Side-chain swaps in a minibinder against a LytTR-type domain

The target is an HTH LytTR-type domain-containing protein from Burkholderiales. Its site combines an exposed strand, neighboring loops and the side of a helix.

Target sequence: MNITERGRLLRVPLAEVLYFKAELKYLTLRTATQSHVMDGSLSELEQRLGDRFLRVHRNALVAKAAVRELERHVPTDGPADADGDNGGELGWAVRIAHVNEWLAVSRRQVAAVREALAGQR

Starting minibinder, 63 residues: MTREELEELAKKVLENGFAPSEGGLMVPYIDPNDENPSIIFTYFDDEEDFEEFKKIYEEYKKQ

Predicted complex (target, then binder):
Amino acid sequence: MNITERGRLLRVPLAEVLYFKAELKYLTLRTATQSHVMDGSLSELEQRLGDRFLRVHRNALVAKAAVRELERHVPTDGPADADGDNGGELGWAVRIAHVNEWLAVSRRQVAAVREALAGQR
Amino acid sequence: MTREELEELAKKVLENGFAPSEGGLMVPYIDPNDENPSIIFTYFDDEEDFEEFKKIYEEYKKQ
Repeated sequence: MNITERGRLLRVPLAEVLYFKAELKYLTLRTATQSHVMDGSLSELEQRLGDRFLRVHRNALVAKAAVRELERHVPTDGPADADGDNGGELGWAVRIAHVNEWLAVSRRQVAAVREALAGQR
Repeated sequence: MTREELEELAKKVLENGFAPSEGGLMVPYIDPNDENPSIIFTYFDDEEDFEEFKKIYEEYKKQ
């Protein structure tokens, strides 16, 4: 008995998920080709999805397999913010595989991102 | 969908800590396959089924 065969169903293998990102009231699930909007909590997803994913920011949970590069810079393809040095520092960001996107990384998570990058070598 | 199918889906959604998506007539859950777990998005065609699902979901949540 499989309810999925009776209705409209979309299956997204977790291996294809690049990241979950919180935007306003919703989460966005990103794969290489699509984005899917869903309700949920990044904290609960982090707990349930385990070691495959890394919480890089309070608003982003990224597949460890999808991290490619870690840089200190202002995101270039994000909002058209001033490149403002008014806080005295540039933020950290991680580049995501396949989609050429950069996600902000909180300072406390930089070491974990580096570790995930080293594990891919 | 039958009532029994709706009840089974509600249990799966609650087990994963998810909730029905108001805007999409959709409920997610995680299929815990041993090697290739997946997120399953189930979309309702029928608003009456979705409303019945939400009633069942809330009943189970209140246990």

The binder lays its second strand alongside target Arg8 to Val12, pairing backbone to backbone, while the end of its first helix and the following loop approach target Met38, Leu45 and Arg48. All structures and outcomes here come from computed models of the interface, not from measurement. Every swap is made in the binder, and each variant is compared with the running best, initially the starting design.

1. Problem: Loop residues Ala19, Asp34 and Asp45 have no lasting contact with the target. What follows from Ala19→Pro, Asp34→Pro and Asp45→Glu? Solution: Predicted affinity rises, and this variant becomes the running best. Neither proline engages the target, and Glu45 only grazes target Arg6. Elsewhere, binder Phe18 gains contact with target Gly40 and Glu44, and binder Ser21 hydrogen-bonds to target Asp39. The prolines may steady their loops, but no single swap can take the credit.

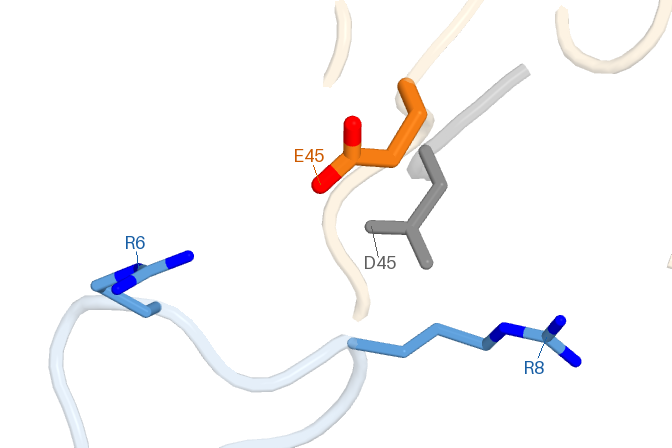
Asp45→Glu near target Arg6 and Arg8, with the old side chain in gray, the new one in orange and target residues in blue. Each close-up shows one of several predicted models, with close polar atoms joined by dashes; a bond that most other predictions lack is treated as absent in the text.

2. Problem: Ile40, in the second strand, rests against target Arg11. How does Ile40→Glu fare? Solution: It brings a large predicted loss, so Ile40 stays. Glu40 does form a salt bridge with Arg11 and touches target Leu9, so the contacts alone do not explain this. Plausibly, a branched, nonpolar residue supports the strand better, and the ion pair does not repay the cost of stripping water from a charge.

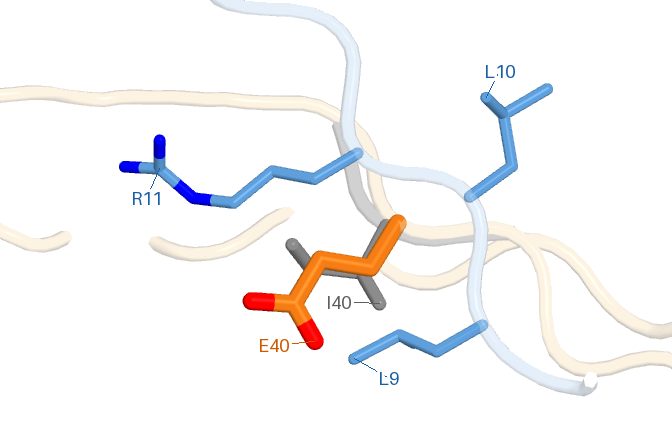
Ile40→Glu beside target Leu9, Leu10 and Arg11.

3. Problem: Gly24 sits in a loop without a steady partner on the target. What does Gly24→Leu do? Solution: The swap is predicted to improve binding and joins the running best. Leu24 nestles against target Tyr26, Val37 and Met38. It probably helps by covering nonpolar surface that glycine, with no side chain, cannot reach.

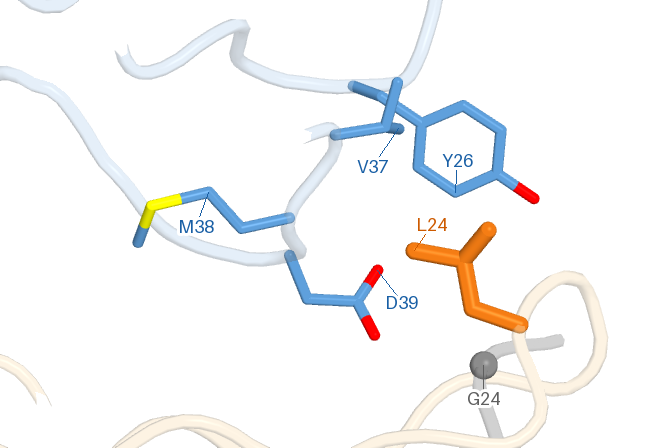
Gly24→Leu with target Tyr26, Val37, Met38 and Asp39.

4. Problem: Loop residue Ser21 hydrogen-bonds to target Asp39. Does Ser21→Asn make a difference? Solution: Predicted affinity is essentially unchanged, and the running best keeps serine. Asn21 also bonds to Asp39, adds a backbone hydrogen bond there and leans on target Tyr26. Either small polar side chain seems to satisfy the aspartate.

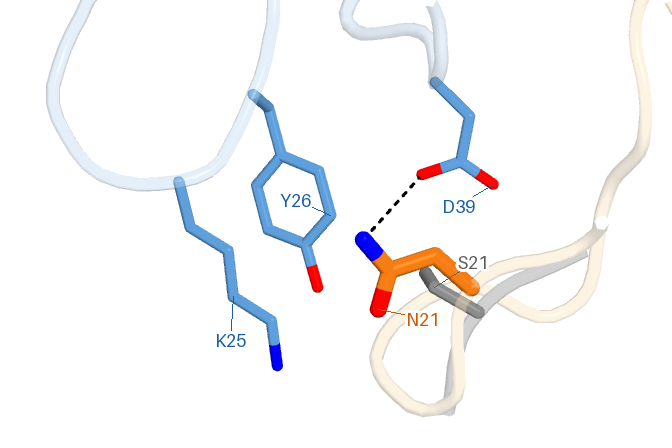
Ser21→Asn near target Lys25, Tyr26 and Asp39.

5. Problem: Met1 has no steady target contact, loop residue Asn36 makes a backbone hydrogen bond to target Arg11, and strand residue Ser38 lies against that arginine and hydrogen-bonds to it. What happens with Met1→Tyr, Asn36→Trp and Ser38→Leu? Solution: This variant is far less likely to bind, by the model, and is set aside. Tyr1 and Trp36 find no partner, while Leu38 touches target Pro13 instead of Arg11. Losing the polar links to the arginine is a likely cause, though the swaps are not separated.

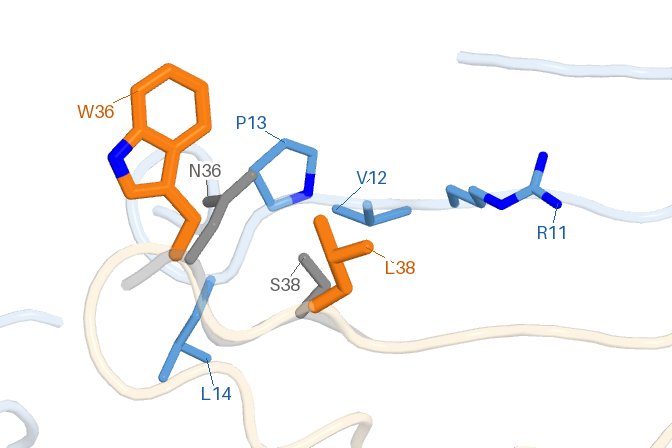
Ser38→Leu and Asn36→Trp along target Arg11, Val12, Pro13 and Leu14.

6. Problem: Loop residue Pro20 makes no consistent contact with the target. What comes of Pro20→Ile? Solution: Predicted affinity holds about level, so Pro20 remains. Ile20 just brushes target Asp39, and binder Phe18 picks up contact with target Met38 and Asp39. Position 20 appears too peripheral for a nonpolar side chain to bury much surface.

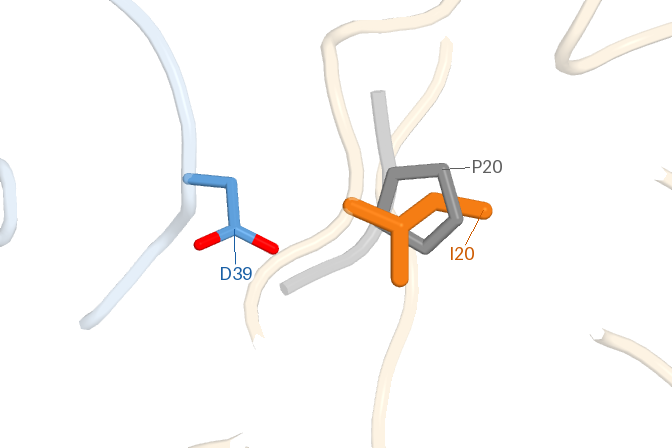
Pro20→Ile next to target Asp39.

7. Problem: Met26, in the first strand, touches target Met38, Ser38 hydrogen-bonds to target Arg11, and Glu45 skims target Gly7. How do Met26→Phe, Ser38→Trp and Glu45→Ser fare together? Solution: Predicted affinity falls sharply, and none is kept. Phe26 meets target Val37 and Met38, and Ser45 loses touch with the target. Trp38 spreads over target Arg11, Val12 and Pro13 without serine's hydrogen bond. Binder Ile40 also loses target Leu9, and binder Phe41 loses target His36, suggesting that the added bulk disturbs the strand's fit.

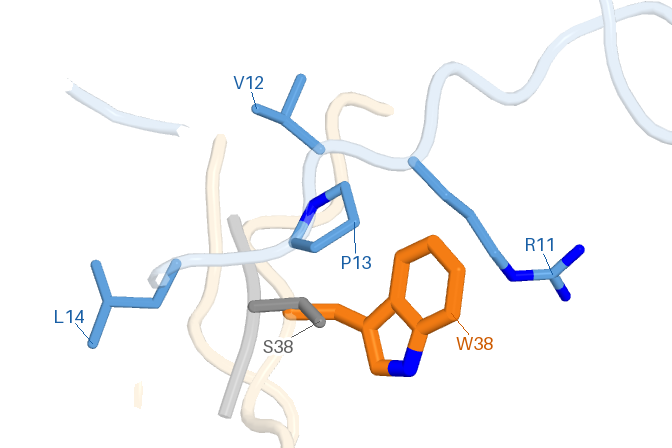
Ser38→Trp beside target Arg11, Val12, Pro13 and Leu14.

8. Problem: Loop residue Gly17 makes a backbone hydrogen bond to target Arg48, and Glu45 skims target Gly7. Strand residue Phe41 pairs with the backbone of target Leu10 and sits among target Leu10, Val12, Leu29, His36 and Met38. What is the effect of Gly17→Ser, Phe41→His and Glu45→Asn? Solution: The result is a large predicted loss, and the running best stands. Ser17 keeps the bond to Arg48, and Asn45 touches target Arg6 and bonds to the Gly7 backbone. His41 preserves the strand pairing but no longer reaches Val12, Leu29 or His36. A smaller, polar ring in this mostly nonpolar pocket is the leading suspect.

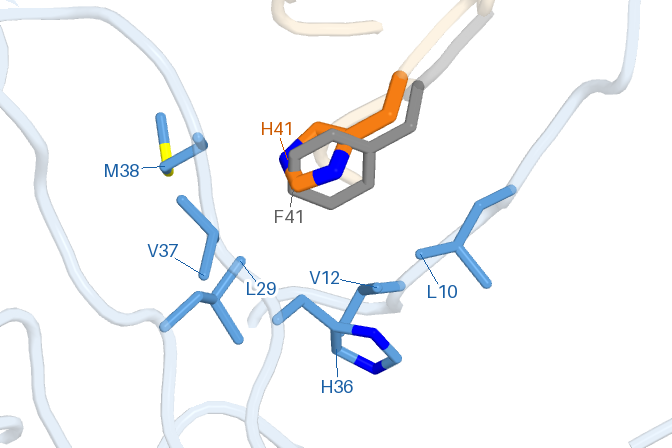
Phe41→His among target Leu10, Val12, Leu29, His36, Val37 and Met38.

9. Problem: Gly17 and Asn36 make backbone hydrogen bonds to target Arg48 and Arg11, respectively, while loop residue Phe18 lies against target Gly40, Glu44 and Leu45. What do Gly17→Lys, Phe18→Tyr and Asn36→Asp bring? Solution: They are predicted to impair binding severely and are dropped. Lys17 loses the bond to Arg48, only grazing it and Glu44. Tyr18 trades Glu44 for target Met38 and bonds to the backbone of target Asp39, while Asp36 forms a salt bridge with Arg11. A positive charge beside Arg48 or a hydroxyl near nonpolar surface could be costly, but the blame cannot be assigned.

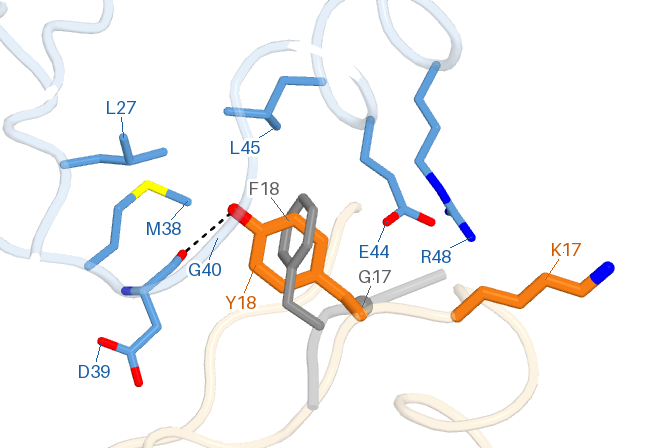
Phe18→Tyr and Gly17→Lys near target Met38, Asp39, Gly40, Glu44, Leu45 and Arg48.

10. Problem: In the loop, Ser21 bonds to target Asp39 and Gly23 brushes target Tyr26. In the strands, Pro28 touches target Met38 and Thr42 grazes target Arg8. What follows from Ser21→Asn, Gly23→Glu, Pro28→Ala and Thr42→Ser? Solution: Predicted affinity increases, and all four swaps enter the running best. Asn21 bonds to Asp39 and leans on Tyr26, while Glu23 hydrogen-bonds to that tyrosine. Ala28 gives up Met38, Ser42 still grazes Arg8, and binder Leu24 retains only target Val37. Since Asn21 alone was neutral, the gain probably involves the other swaps, perhaps through Glu23's new bond or a first strand relieved of its proline.

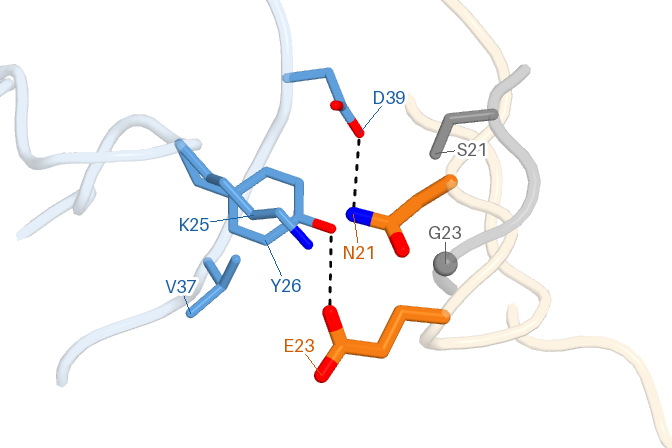
Ser21→Asn and Gly23→Glu near target Lys25, Tyr26, Val37 and Asp39, with the old binder laid onto the new pose.

11. Problem: Pro20 brushes target Asp39, Asn21 bonds to it, Glu23 bonds to target Tyr26, and Phe41 fills the pocket around target Leu10. How do Pro20→Tyr, Asn21→Gly, Glu23→Asp and Phe41→Thr fare? Solution: By the model, this variant is much less likely to bind, and it is not carried forward. Tyr20 has no partner, Gly21 bonds to Asp39 through its backbone, and Asp23 keeps the Tyr26 bond while adding a salt bridge to target Lys25. Thr41 retains only the backbone pairing. The vacated pocket probably outweighs the new ion pair, although the loop swaps may contribute.

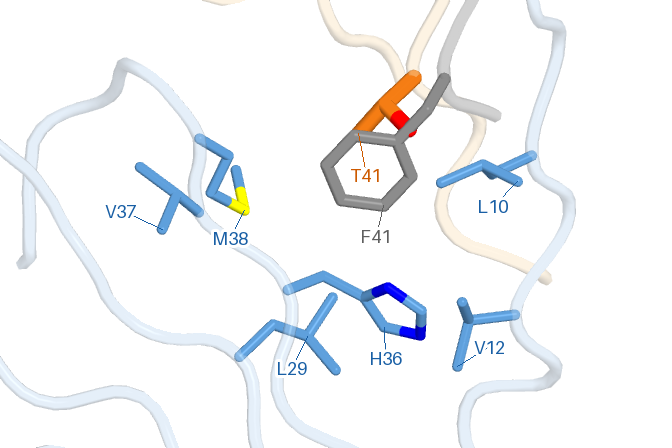
Phe41→Thr among target Leu10, Val12, Leu29, His36, Val37 and Met38.

12. Problem: Glu45 lightly touches target Arg6 and Gly7. What does reversing its charge with Glu45→Arg do? Solution: Predicted affinity hardly moves, and Glu45 is retained. Arg45 makes the same faint contacts, which suggests that this position is exposed enough for its charge to matter little.

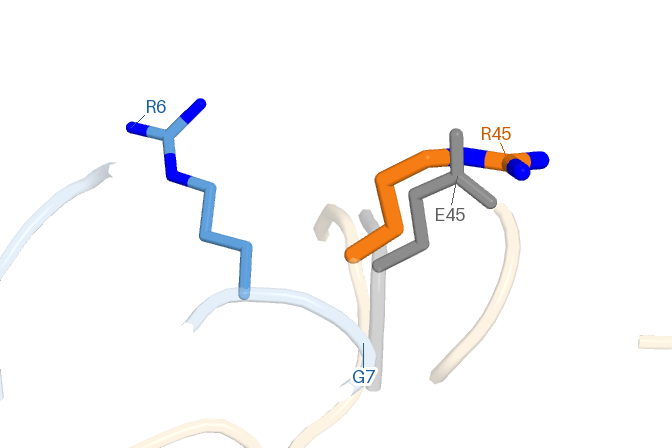
Glu45→Arg near target Arg6 and Gly7.

13. Problem: Loop residue Phe44 also brushes target Arg6 and Gly7. What does an added hydroxyl, Phe44→Tyr, do? Solution: Predicted affinity decreases, so Phe44 stays. Tyr44 brushes only Gly7. Such faint contacts do not readily explain the loss, and the hydroxyl may instead disturb the binder's own packing.

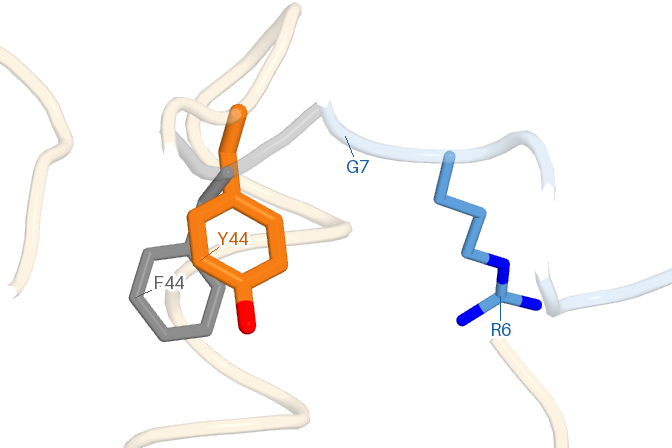
Phe44→Tyr near target Arg6 and Gly7.

14. Problem: Pro37, just before the second strand, rests on target Leu14 and pairs with its backbone. At the strand's other end, Tyr43 contacts target Met1 and Glu5 and pairs with the backbone of target Gly7 and Arg8, beside Phe44's light contacts. What comes of Pro37→Met, Tyr43→Asn and Phe44→Tyr? Solution: Predicted affinity drops steeply, and the variant is discarded. The model cannot place this binder reliably, so no new contacts can be read. Tyr44 already carries a predicted cost, and altering both ends of the strand may further loosen the pairing.

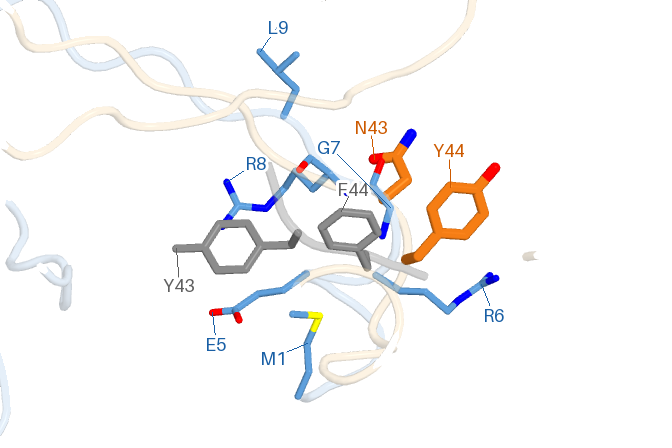
Tyr43→Asn and Phe44→Tyr near target Met1, Glu5, Arg6, Gly7 and Arg8, with the variant laid onto the earlier design's pose.

15. Problem: Pro37 lies against target Leu14, Ile40 against target Leu9 and Arg11, and Glu45 skims target Arg6 and Gly7. What is the effect of Pro37→Asp, Ile40→Met and Glu45→Tyr? Solution: The set is predicted to impair binding, leaving the running best in place. Asp37 holds Leu14 and adds a salt bridge to target Arg52, Met40 keeps isoleucine's partners, and Tyr45 touches Gly7 and hydrogen-bonds to target Arg8. However, binder Tyr43 loses target Glu5 and its backbone bond to Gly7. Weaker pairing there, or more flexible residues at 37 and 40, may outweigh the additions.

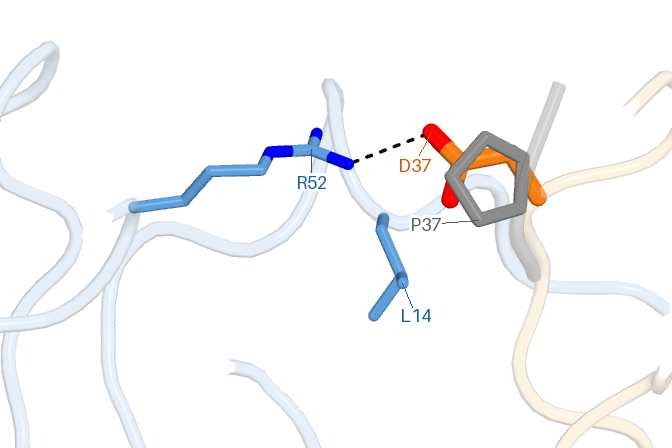
Pro37→Asp with target Leu14 and Arg52.

16. Problem: Pro19 grazes target Asp39 and Gly40, loop residue Leu25 has no steady partner, Ser38 bonds to target Arg11, and Phe41 occupies the pocket around target Leu10. What happens with Pro19→Leu, Leu25→Val, Ser38→Ala and Phe41→His? Solution: There is a large predicted loss, and none of the swaps is adopted. No dependable bound arrangement emerges. Removing serine's hydroxyl while making the pocket residue polar is a plausible cause, consistent with earlier variants at 38 and 41.

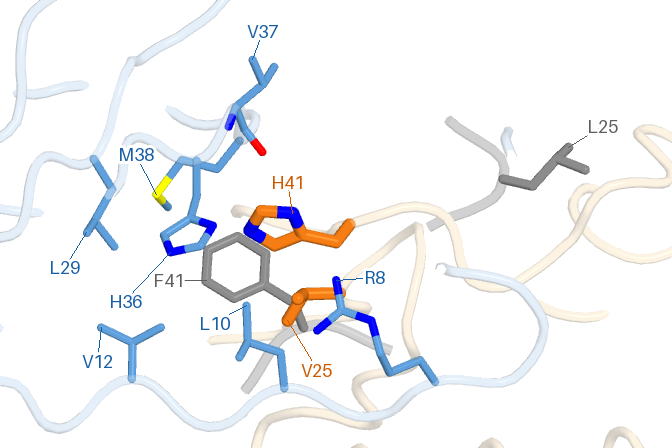
Phe41→His and Leu25→Val near target Leu10, Val12, Leu29, His36 and Met38, with the variant laid onto the earlier design's pose.

The best design overall is variant 10, which carries Ala19→Pro, Ser21→Asn, Gly23→Glu, Gly24→Leu, Pro28→Ala, Asp34→Pro, Thr42→Ser and Asp45→Glu. Its interface is modelled with confidence, and it shows a large predicted gain over the start.

Final sequence: MTREELEELAKKVLENGFPPNEELLMVAYIDPNPENPSIIFSYFEDEEDFEEFKKIYEEYKKQ

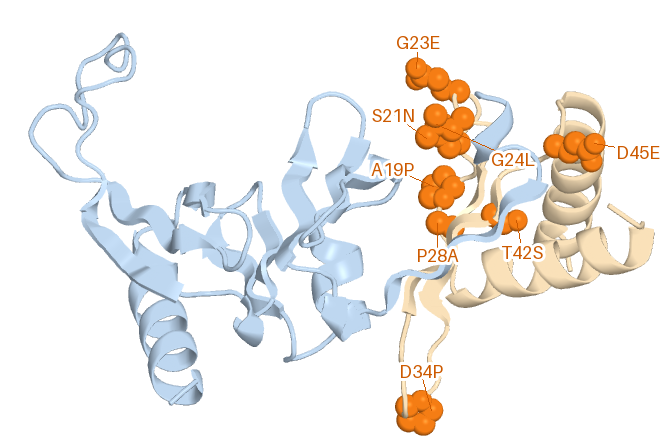
The whole final complex, with the target in pale blue, the binder in pale orange and side chains that differ from the start as orange spheres.

The predictions favor a binder whose residues 37 to 43 pair with the target's exposed strand. They favor Phe41 in the nonpolar pocket formed by target Leu10, Val12, Leu29 and Met38, branched Ile40 over target Leu9 and Arg11, and small, polar Ser38 bonded to Arg11, which also forms a salt bridge with binder Asp31. Binder Pro37 and Ile39 cover target Leu14, and Tyr43 holds the far end. The evidence for Ile40 comes from a single swap, whereas Pro37, Ser38, Phe41 and Tyr43 change only in combinations.

In the binder's loops, the predictions favor nonpolar Leu24 against target Val37, Phe18 near target Met38 and Leu45, and hydrogen-bonding side chains at 21 and 23 facing target Asp39 and Tyr26. Positions 20 and 45 tolerate the single swaps tried. The things to avoid are glutamate at 40, tyrosine at 44 and, with less certainty, bulk at 38 or a smaller, polar residue at 41. A new salt bridge is not enough to offset such changes in any of these models.